Target, an XRE family transcriptional regulator from Campylobacterota (possibly just one domain of it): MPSKYTDDSLEEFHRRIGLNVKLAREQKGITQLELSNMLGYKSVSVVSKAELCIERKYFGIDHLYQIAKVLDIDICDLIRTD

Starting nanobody: QVQLVESGGGLVQAGGSLRLSCAASRSDFIMYPVGWYRQAPGKQRELVADIVGVGVTSYADSVKGRFTIARDNAKNTAYLQMNSLKPEDTAVYYCNANLDEWGTLRLWGQGTQVTVSS

Backbone model:
Amino acid sequence: MPSKYTDDSLEEFHRRIGLNVKLAREQKGITQLELSNMLGYKSVSVVSKAELCIERKYFGIDHLYQIAKVLDIDICDLIRTD
Amino acid sequence: QVQLVESGGGLVQAGGSLRLSCAASRSDFIMYPVGWYRQAPGKQRELVADIVGVGVTSYADSVKGRFTIARDNAKNTAYLQMNSLKPEDTAVYYCNANLDEWGTLRLWGQGTQVTVSS
Repeated sequence: MPSKYTDDSLEEFHRRIGLNVKLAREQKGITQLELSNMLGYKSVSVVSKAELCIERKYFGIDHLYQIAKVLDIDICDLIRTD
Repeated sequence: QVQLVESGGGLVQAGGSLRLSCAASRSDFIMYPVGWYRQAPGKQRELVADIVGVGVTSYADSVKGRFTIARDNAKNTAYLQMNSLKPEDTAVYYCNANLDEWGTLRLWGQGTQVTVSS
């Protein structure tokens, strides 16, 4: 069977989640800094790194819960790959 | 070592008010998100209210209109204002929060007793 545990496959999943957050945020017309402020973060660092998976920083489930609440969207829209 | 610390519990007559506070024991931690839970004797712990980000709140049906959750980011403190208290609100109240913005340090406080006499 082909390996489905490669870093590339898991990395692609995380990149899709980051893209989903970016698109949802942009559809609401808000910047990364504005989302960070709505989340109560000290800086833009979490949002900016996790949207692009910079330094292998990713949105976790707790992040997605909070983001869906502050954007008033369905959390499933942040996870869906289609 | 950082802890969550609840305060403000006590004994109050029905119809009275209390304000609970939850704070990190070190000021360099910020809470993400904050939830208040309660547990009465013989019952499971239940969510009472939570606050996400700077102001997105939700409440259990049993406390809507009577309880208000709020957050003071300057003091790094969350509050639960409890008005029109009923004997059914008698419980140990706990706060829960993540203290790391990457979600790696989720803690419970030790709890504060609220007792509402009839």

The site includes helical target residues N37 to L39, V46, A50 and a stretch from D62 to V70, along with loop residues G40 to K42, K57 and Y58. The nanobody reaches it with all three CDRs. Numbering is sequential along each chain and follows no antibody scheme.

All structures and effects on binding here are computed estimates that no experiment has tested. Each step modifies the current lead, initially the starting nanobody, and is compared with it. Substitutions are always in the binder.

## Step 1: positions 33 and 52

The substitutions are P to N at position 33 in CDR1 and V to Y at position 52 in CDR2. P33 rests against target Q66, and V52 against Q66 and K69. The variant is far inferior by the score, and the model cannot place it reliably. Tyrosine may be too bulky beside this helix, but either substitution could be responsible.

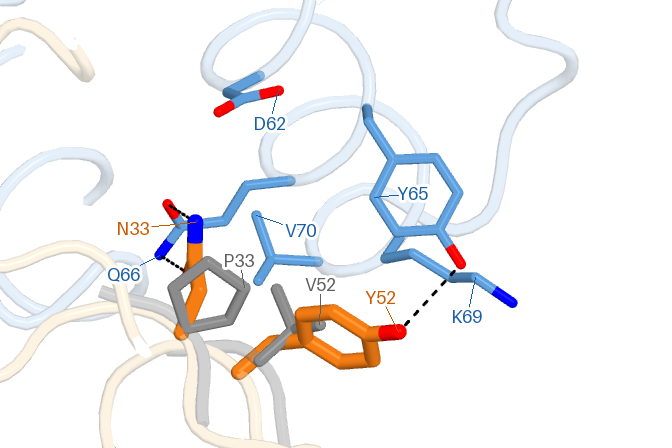
V to Y at position 52 and P to N at position 33 near target Y65, Q66 and K69, with old side chains gray, new ones orange and target residues blue. These views use one predicted model apiece and draw its polar contacts as dashes; the discussion ignores those that don't recur across predictions.

## Step 2: position 32

Y to D at position 32 replaces a CDR1 ring that lies against target Y41. The modelled interface deteriorates. D32 only grazes target L39, G40, Y41 and Q66, so a short, charged side chain probably cannot replace the ring's packing.

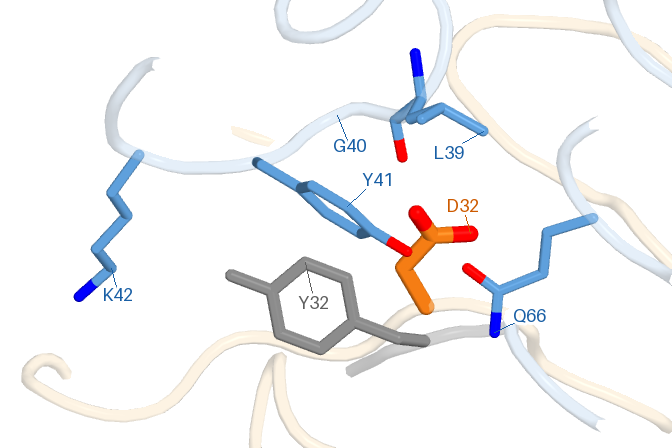
Y to D at position 32, beside target L39, G40 and Y41.

## Step 3: positions 52 and 102

V to Q at position 52 comes with W to F at position 102 in CDR3. V52 contacts target Q66 and K69, while W102 spans V46, A50, K57 and H63. The pair is computed to be highly unfavorable, and no dependable binding mode emerges. Nonpolar packing is plausibly lost at both places, though their shares cannot be separated.

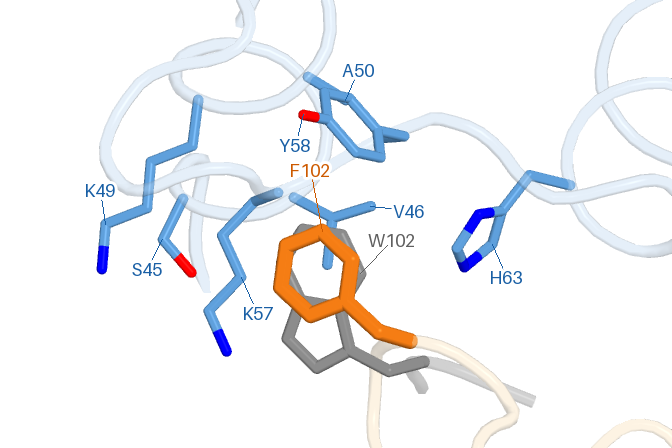
W to F at position 102, with target V46, A50, K57 and H63.

## Step 4: positions 30 and 33

Both substitutions are in CDR1: I to G at position 30, which touches target K42, and P to N at position 33, which touches Q66. The modelled interface deteriorates sharply, leaving the nanobody's placement uncertain. Gaining a glycine while losing a proline may loosen the loop too much. N33 also appears in step 1, but is never tried alone.

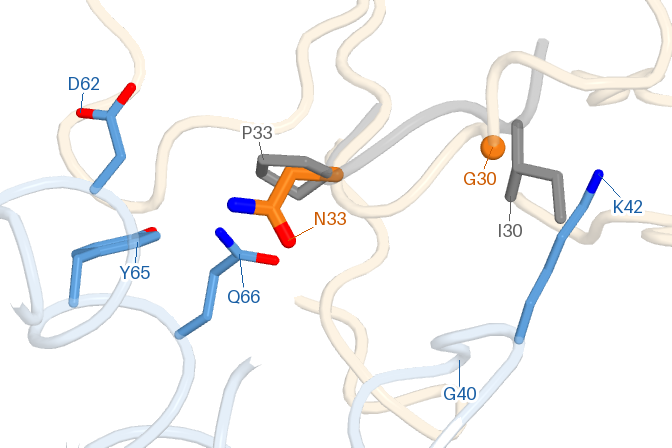
I to G at position 30 and P to N at position 33, laid onto the earlier design's pose near target K42 and Q66.

## Step 5: positions 32 and 103

Y to L at position 32 is paired with G to N at position 103 in CDR3. Y32 leans on target Y41, and G103 hardly reaches D62. This variant is superior by the score and becomes the current lead. L32 settles against target G40, while N103 packs against D62 and hydrogen bonds to H63. The added polar contact is an attractive explanation, although leucine may contribute too.

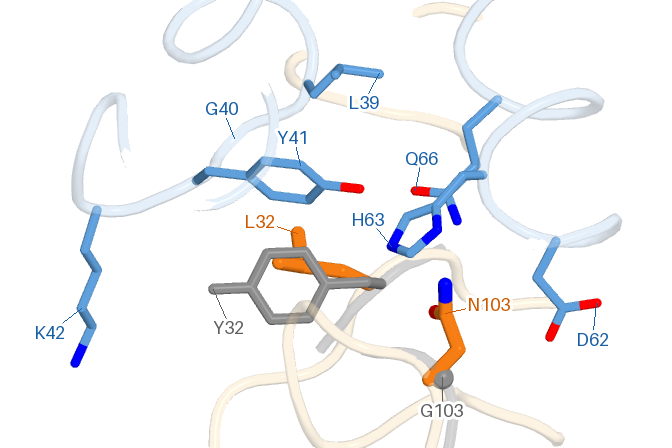
Y to L at position 32 and G to N at position 103, with target G40, Y41, D62 and H63.

## Step 6: position 56

V to A at position 56 trims a CDR2 side chain touching target K69 and V70. The score is essentially unchanged, and the current lead keeps valine. A56 retains K69 but loses V70, while binder N103 gains a hydrogen bond to target Q66. Either the V70 contact matters little here or the new bond offsets its loss.

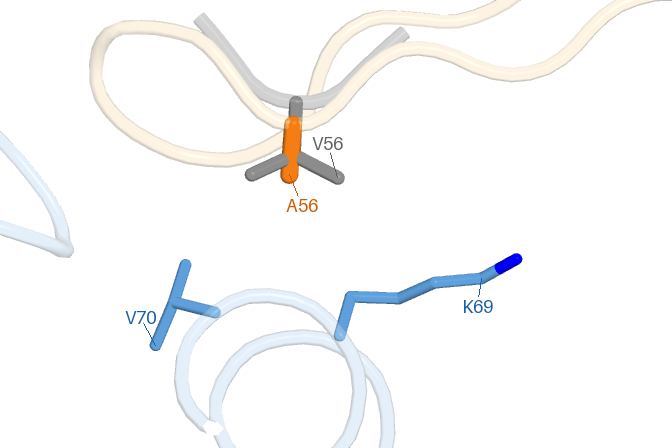
V to A at position 56, beside target K69 and V70.

## Step 7: positions 32 and 54

Here the substitutions are L to V at position 32 and V to P at position 54 in CDR2. L32 touches target G40, while V54 packs against M38 and forms a backbone-to-backbone hydrogen bond with it.

The combination is computed to be unfavorable. Both new residues keep their packing partners, but the backbone bond disappears, as might be expected from proline's missing amide hydrogen. Farther away, binder D50 and N98 lose their hydrogen bonds to target Y65 and D62, and W102 loses A50, suggesting a wider shift.

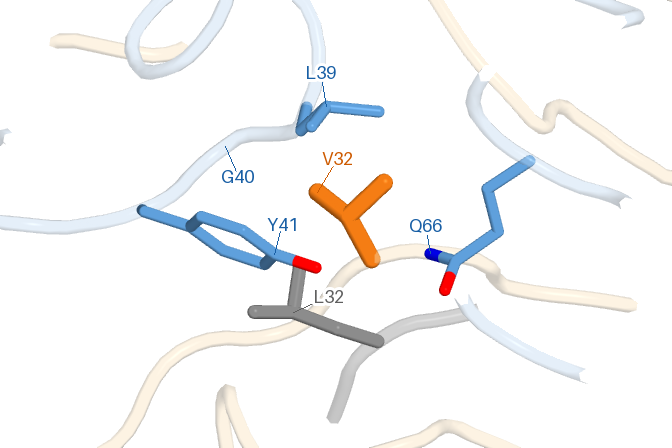
L to V at position 32, near target L39, G40 and Y41.

## Step 8: positions 30 and 103

I to E at position 30 accompanies N to L at position 103. I30 lies against target K42, and N103 contacts D62 and hydrogen bonds to H63. By the score, the result is inferior. E30 touches K42 without forming a salt bridge, and L103 packs against D62 and H63 but has no side-chain polar group. The missing hydrogen bond is a likely cost, though E30 may share the blame.

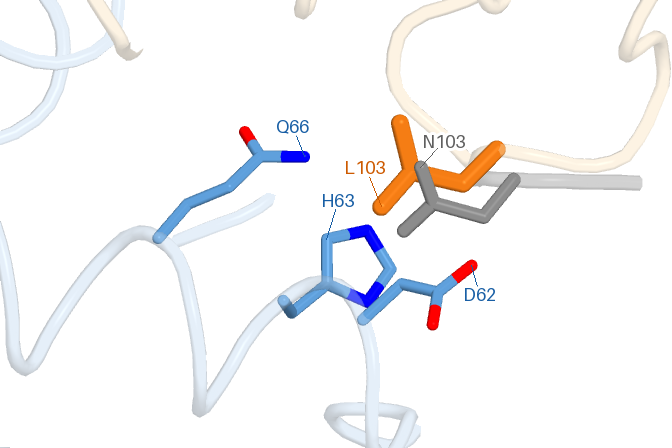
N to L at position 103, with target D62, H63 and Q66.

## Step 9: positions 32 and 101

This step combines L to V at position 32 with E to L at position 101 in CDR3. L32 contacts target G40. E101 packs against Y41 and V46, hydrogen bonds to the K42 backbone, and bonds to H63 through its own backbone.

The modelled interface deteriorates greatly. V32 merely brushes target L39, G40 and Q66. L101 preserves the packing and the H63 bond but loses the bond to K42, which suggests that the carboxylate matters.

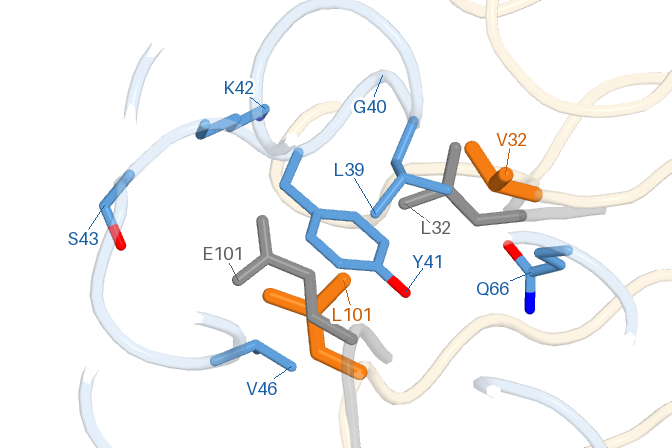
E to L at position 101 and L to V at position 32, with target G40, Y41, K42 and V46.

## Step 10: position 98

N to F at position 98 replaces a CDR3 residue that hydrogen bonds to target D62. The substitution is computed to be favorable and is carried into the current lead. F98 packs against D62 instead. An exposed hydrogen bond competes with water and may be worth little, so the ring's larger contact surface could outweigh it even beside an acidic residue.

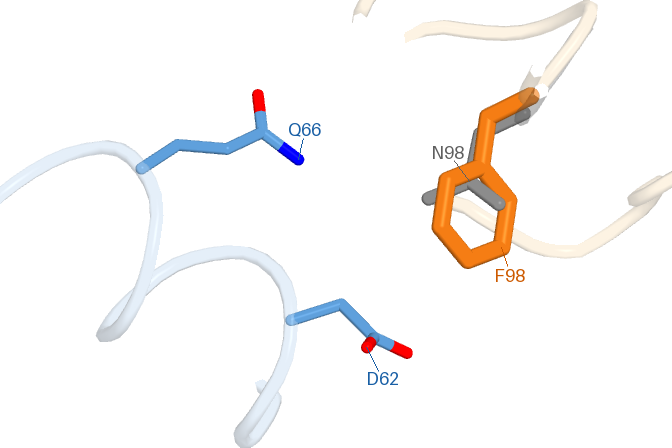
N to F at position 98, near target D62 and Q66.

## Step 11: positions 98 and 101

F to T at position 98 is joined by E to L at position 101. F98 rests on target D62, while E101 touches Y41 and hydrogen bonds to H63 and the K42 backbone. The variant is markedly inferior by the score. T98 makes no consistent contact, and L101 packs against Y41 and V46 but again lacks the K42 bond. Two large setbacks now involve L101, which implicates it without isolating it.

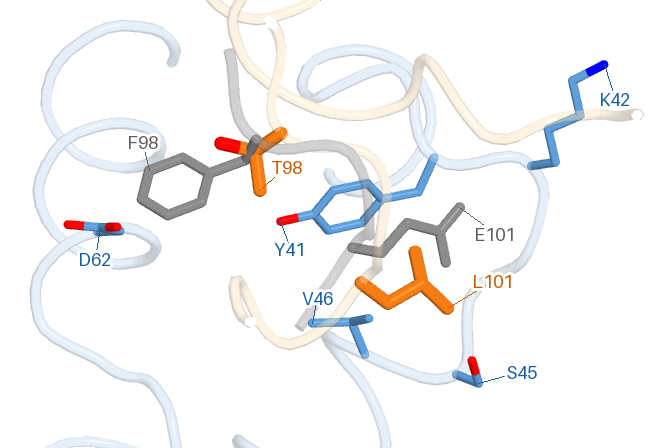
E to L at position 101 and F to T at position 98, with target Y41, K42, V46 and D62.

## Step 12: positions 32 and 54

L to Y at position 32 restores the starting residue, alongside V to N at position 54. L32 contacts target G40, and V54 has its packing and backbone bond with M38.

The modelled interface deteriorates. Y32 touches target G40 and Y41, and binder E101 gains packing against K42. N54 keeps the M38 bond and trades the packing for a hydrogen bond to the N37 backbone. These contacts do not readily explain the decline.

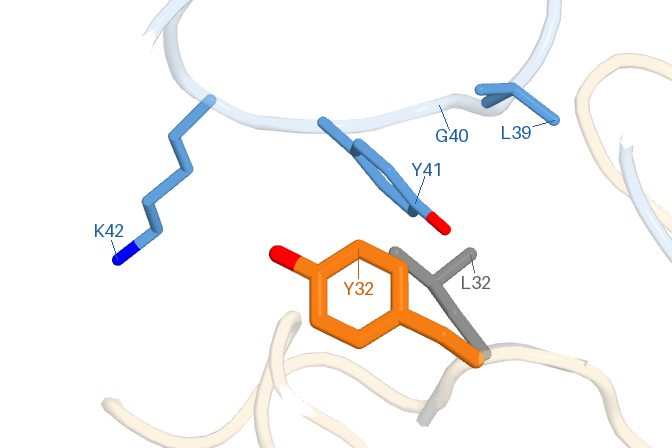
L to Y at position 32, beside target G40, Y41 and K42.

## Step 13: position 52

V to T at position 52 swaps a methyl for a hydroxyl in a side chain contacting target Q66 and K69. This is computed to be very unfavorable, and the model finds no trustworthy arrangement of the complex. Since the two residues are similar in shape, the likely problem is burying a polar group. The tyrosine and glutamine tried here also carry polar groups.

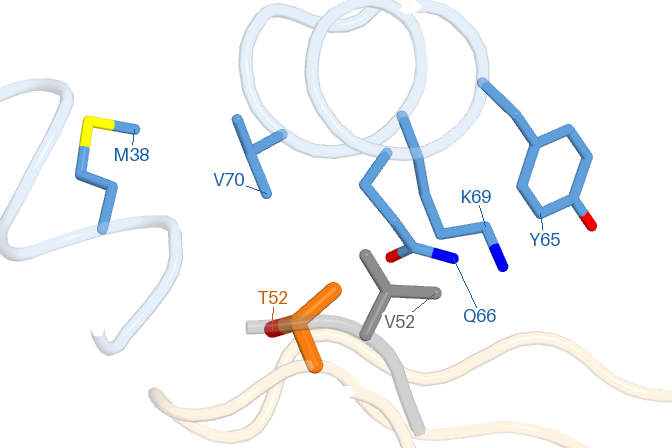
V to T at position 52, among target M38, Q66, K69 and V70.

## Step 14: positions 32 and 98

L to Y at position 32 and F to N at position 98 both restore starting residues. L32 packs against target G40, and F98 against D62. The double reversion is inferior by the score. Y32 touches G40 and Y41, and N98 regains its D62 bond. Binder D28 also adds a backbone hydrogen bond to target K42, and E101 picks up V46. The extra contacts apparently fail to compensate, consistent with the preference for F98 in step 10.

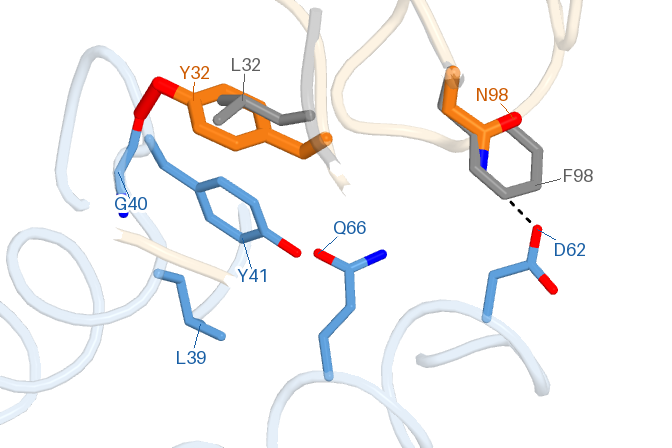
L to Y at position 32 and F to N at position 98, with target G40, Y41 and D62.

## Step 15: positions 98 and 102

The substitutions are F to Y at position 98 and W to F at position 102. F98 contacts target D62, and W102 covers V46, A50, K57 and H63. A large deterioration of the modelled interface follows. Y98 hydrogen bonds to D62 and binder E101 gains target V46, but F102 retains only V46. The smaller ring probably underfills the tryptophan's site, although Y98 could also be costly.

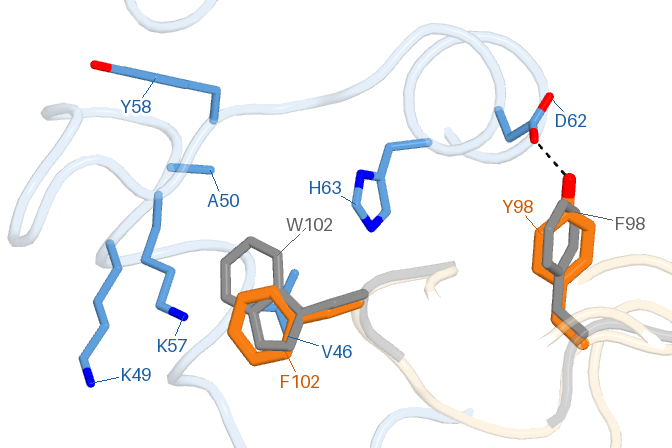
W to F at position 102 and F to Y at position 98, with target V46, A50, K57, D62 and H63.

## Step 16: positions 101 and 102

E to D at position 101 comes with W to N at position 102. E101 engages target Y41, K42 and H63, while W102 contacts V46, A50, K57 and H63. The pair is computed to be strongly unfavorable and yields no credible docked structure. Aspartate may fall short of the K42 backbone, and asparagine offers little of tryptophan's surface.

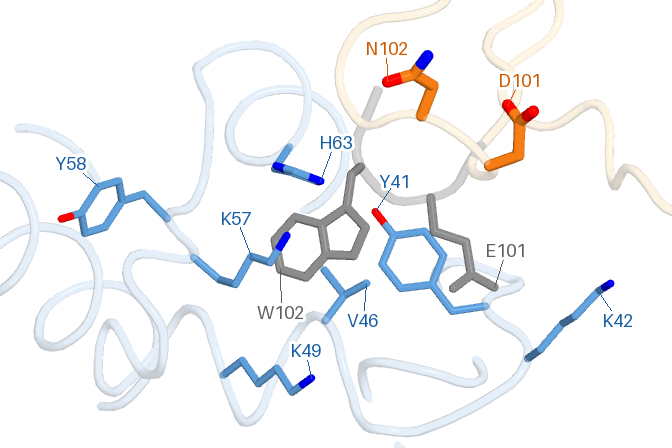
E to D at position 101 and W to N at position 102, laid onto the earlier design's pose near target K42, V46, K57 and H63.

## Step 17: positions 33 and 54

P to L at position 33 is combined with V to G at position 54. P33 touches target Q66, and V54 packs against M38 while bonding to its backbone.

The modelled interface improves, and both substitutions enter the current lead. L33 reaches target Y65 as well as Q66, and G54 keeps the backbone bond. Binder L32 gains target Y41, while V52 leaves Q66 and picks up L39 and V70. Leucine may fill more space while glycine lets CDR2 settle against nonpolar residues, but neither is tested alone.

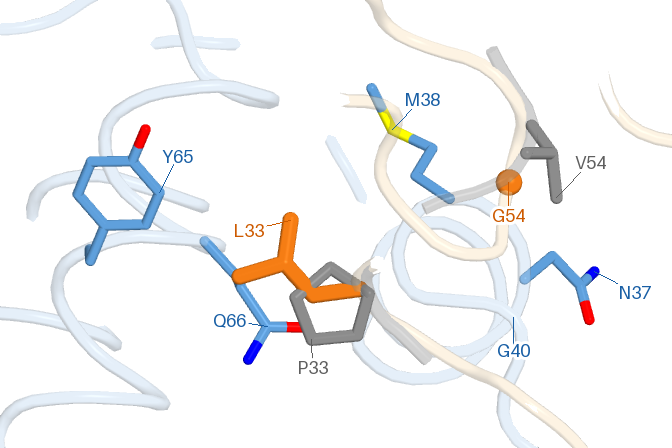
V to G at position 54 and P to L at position 33, with target M38, Y65 and Q66.

## Step 18: position 33

L to S at position 33 shortens a side chain lying against target Y65 and Q66. The variant is inferior by the score, so leucine stays. S33 touches Q66 and hydrogen bonds to it but loses Y65. Nonpolar coverage seems to be worth more here than the added bond.

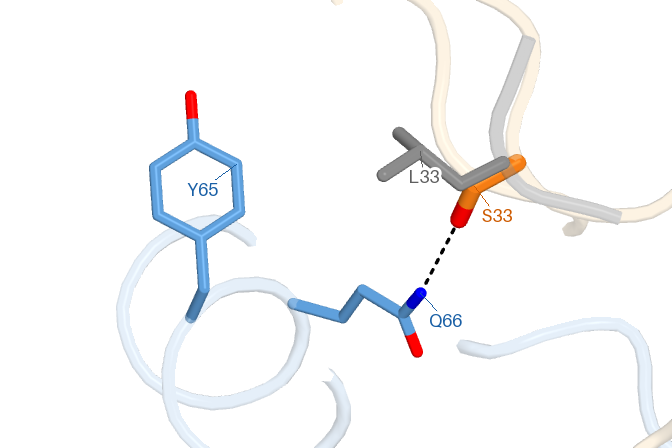
L to S at position 33, beside target Y65 and Q66.

## The resulting design

The best design is the lead from step 17: QVQLVESGGGLVQAGGSLRLSCAASRSDFIMLLVGWYRQAPGKQRELVADIVGGGVTSYADSVKGRFTIARDNAKNTAYLQMNSLKPEDTAVYYCNAFLDEWNTLRLWGQGTQVTVSS

It differs from the start by L32, L33, G54, F98 and N103. It is far superior by the score, and its interface is predicted with confidence.

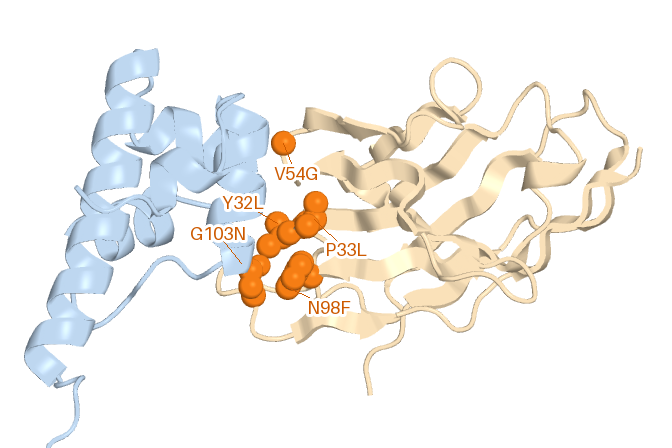
The whole final complex, with the target pale blue, the binder pale orange and side chains that differ from the start shown as orange spheres.

## What this target wants

In CDR3, the predictions favor a large aromatic at 102, with tryptophan covering target V46, A50, K57 and H63, and glutamate at 101 reaching the K42 backbone. Both are only ever replaced alongside another substitution, but every such variant fares much worse. At target D62, phenylalanine at 98 is preferred to asparagine, while a polar asparagine at 103 supplies a hydrogen bond to H63.

In CDR2, the models favor a small nonpolar residue at 52, against target L39, K69 and V70, and a residue at 54 that preserves the backbone bond to M38. Position 56 tolerates alanine. Binder D50 bonds to target Y65 and forms a salt bridge with K69, and binder S58 also bonds to K69, though neither position is varied. In CDR1, the favored design has leucines at 32 and 33, covering target G40, Y41, Y65 and Q66.

The clearest predicted liabilities are threonine at 52, aspartate at 32 and serine at 33. Paired substitutions also argue against proline at 54, asparagine at 33 and smaller residues at 102. At positions 33 and 98, the predictions favor keeping nonpolar packing over trading it for a hydrogen bond.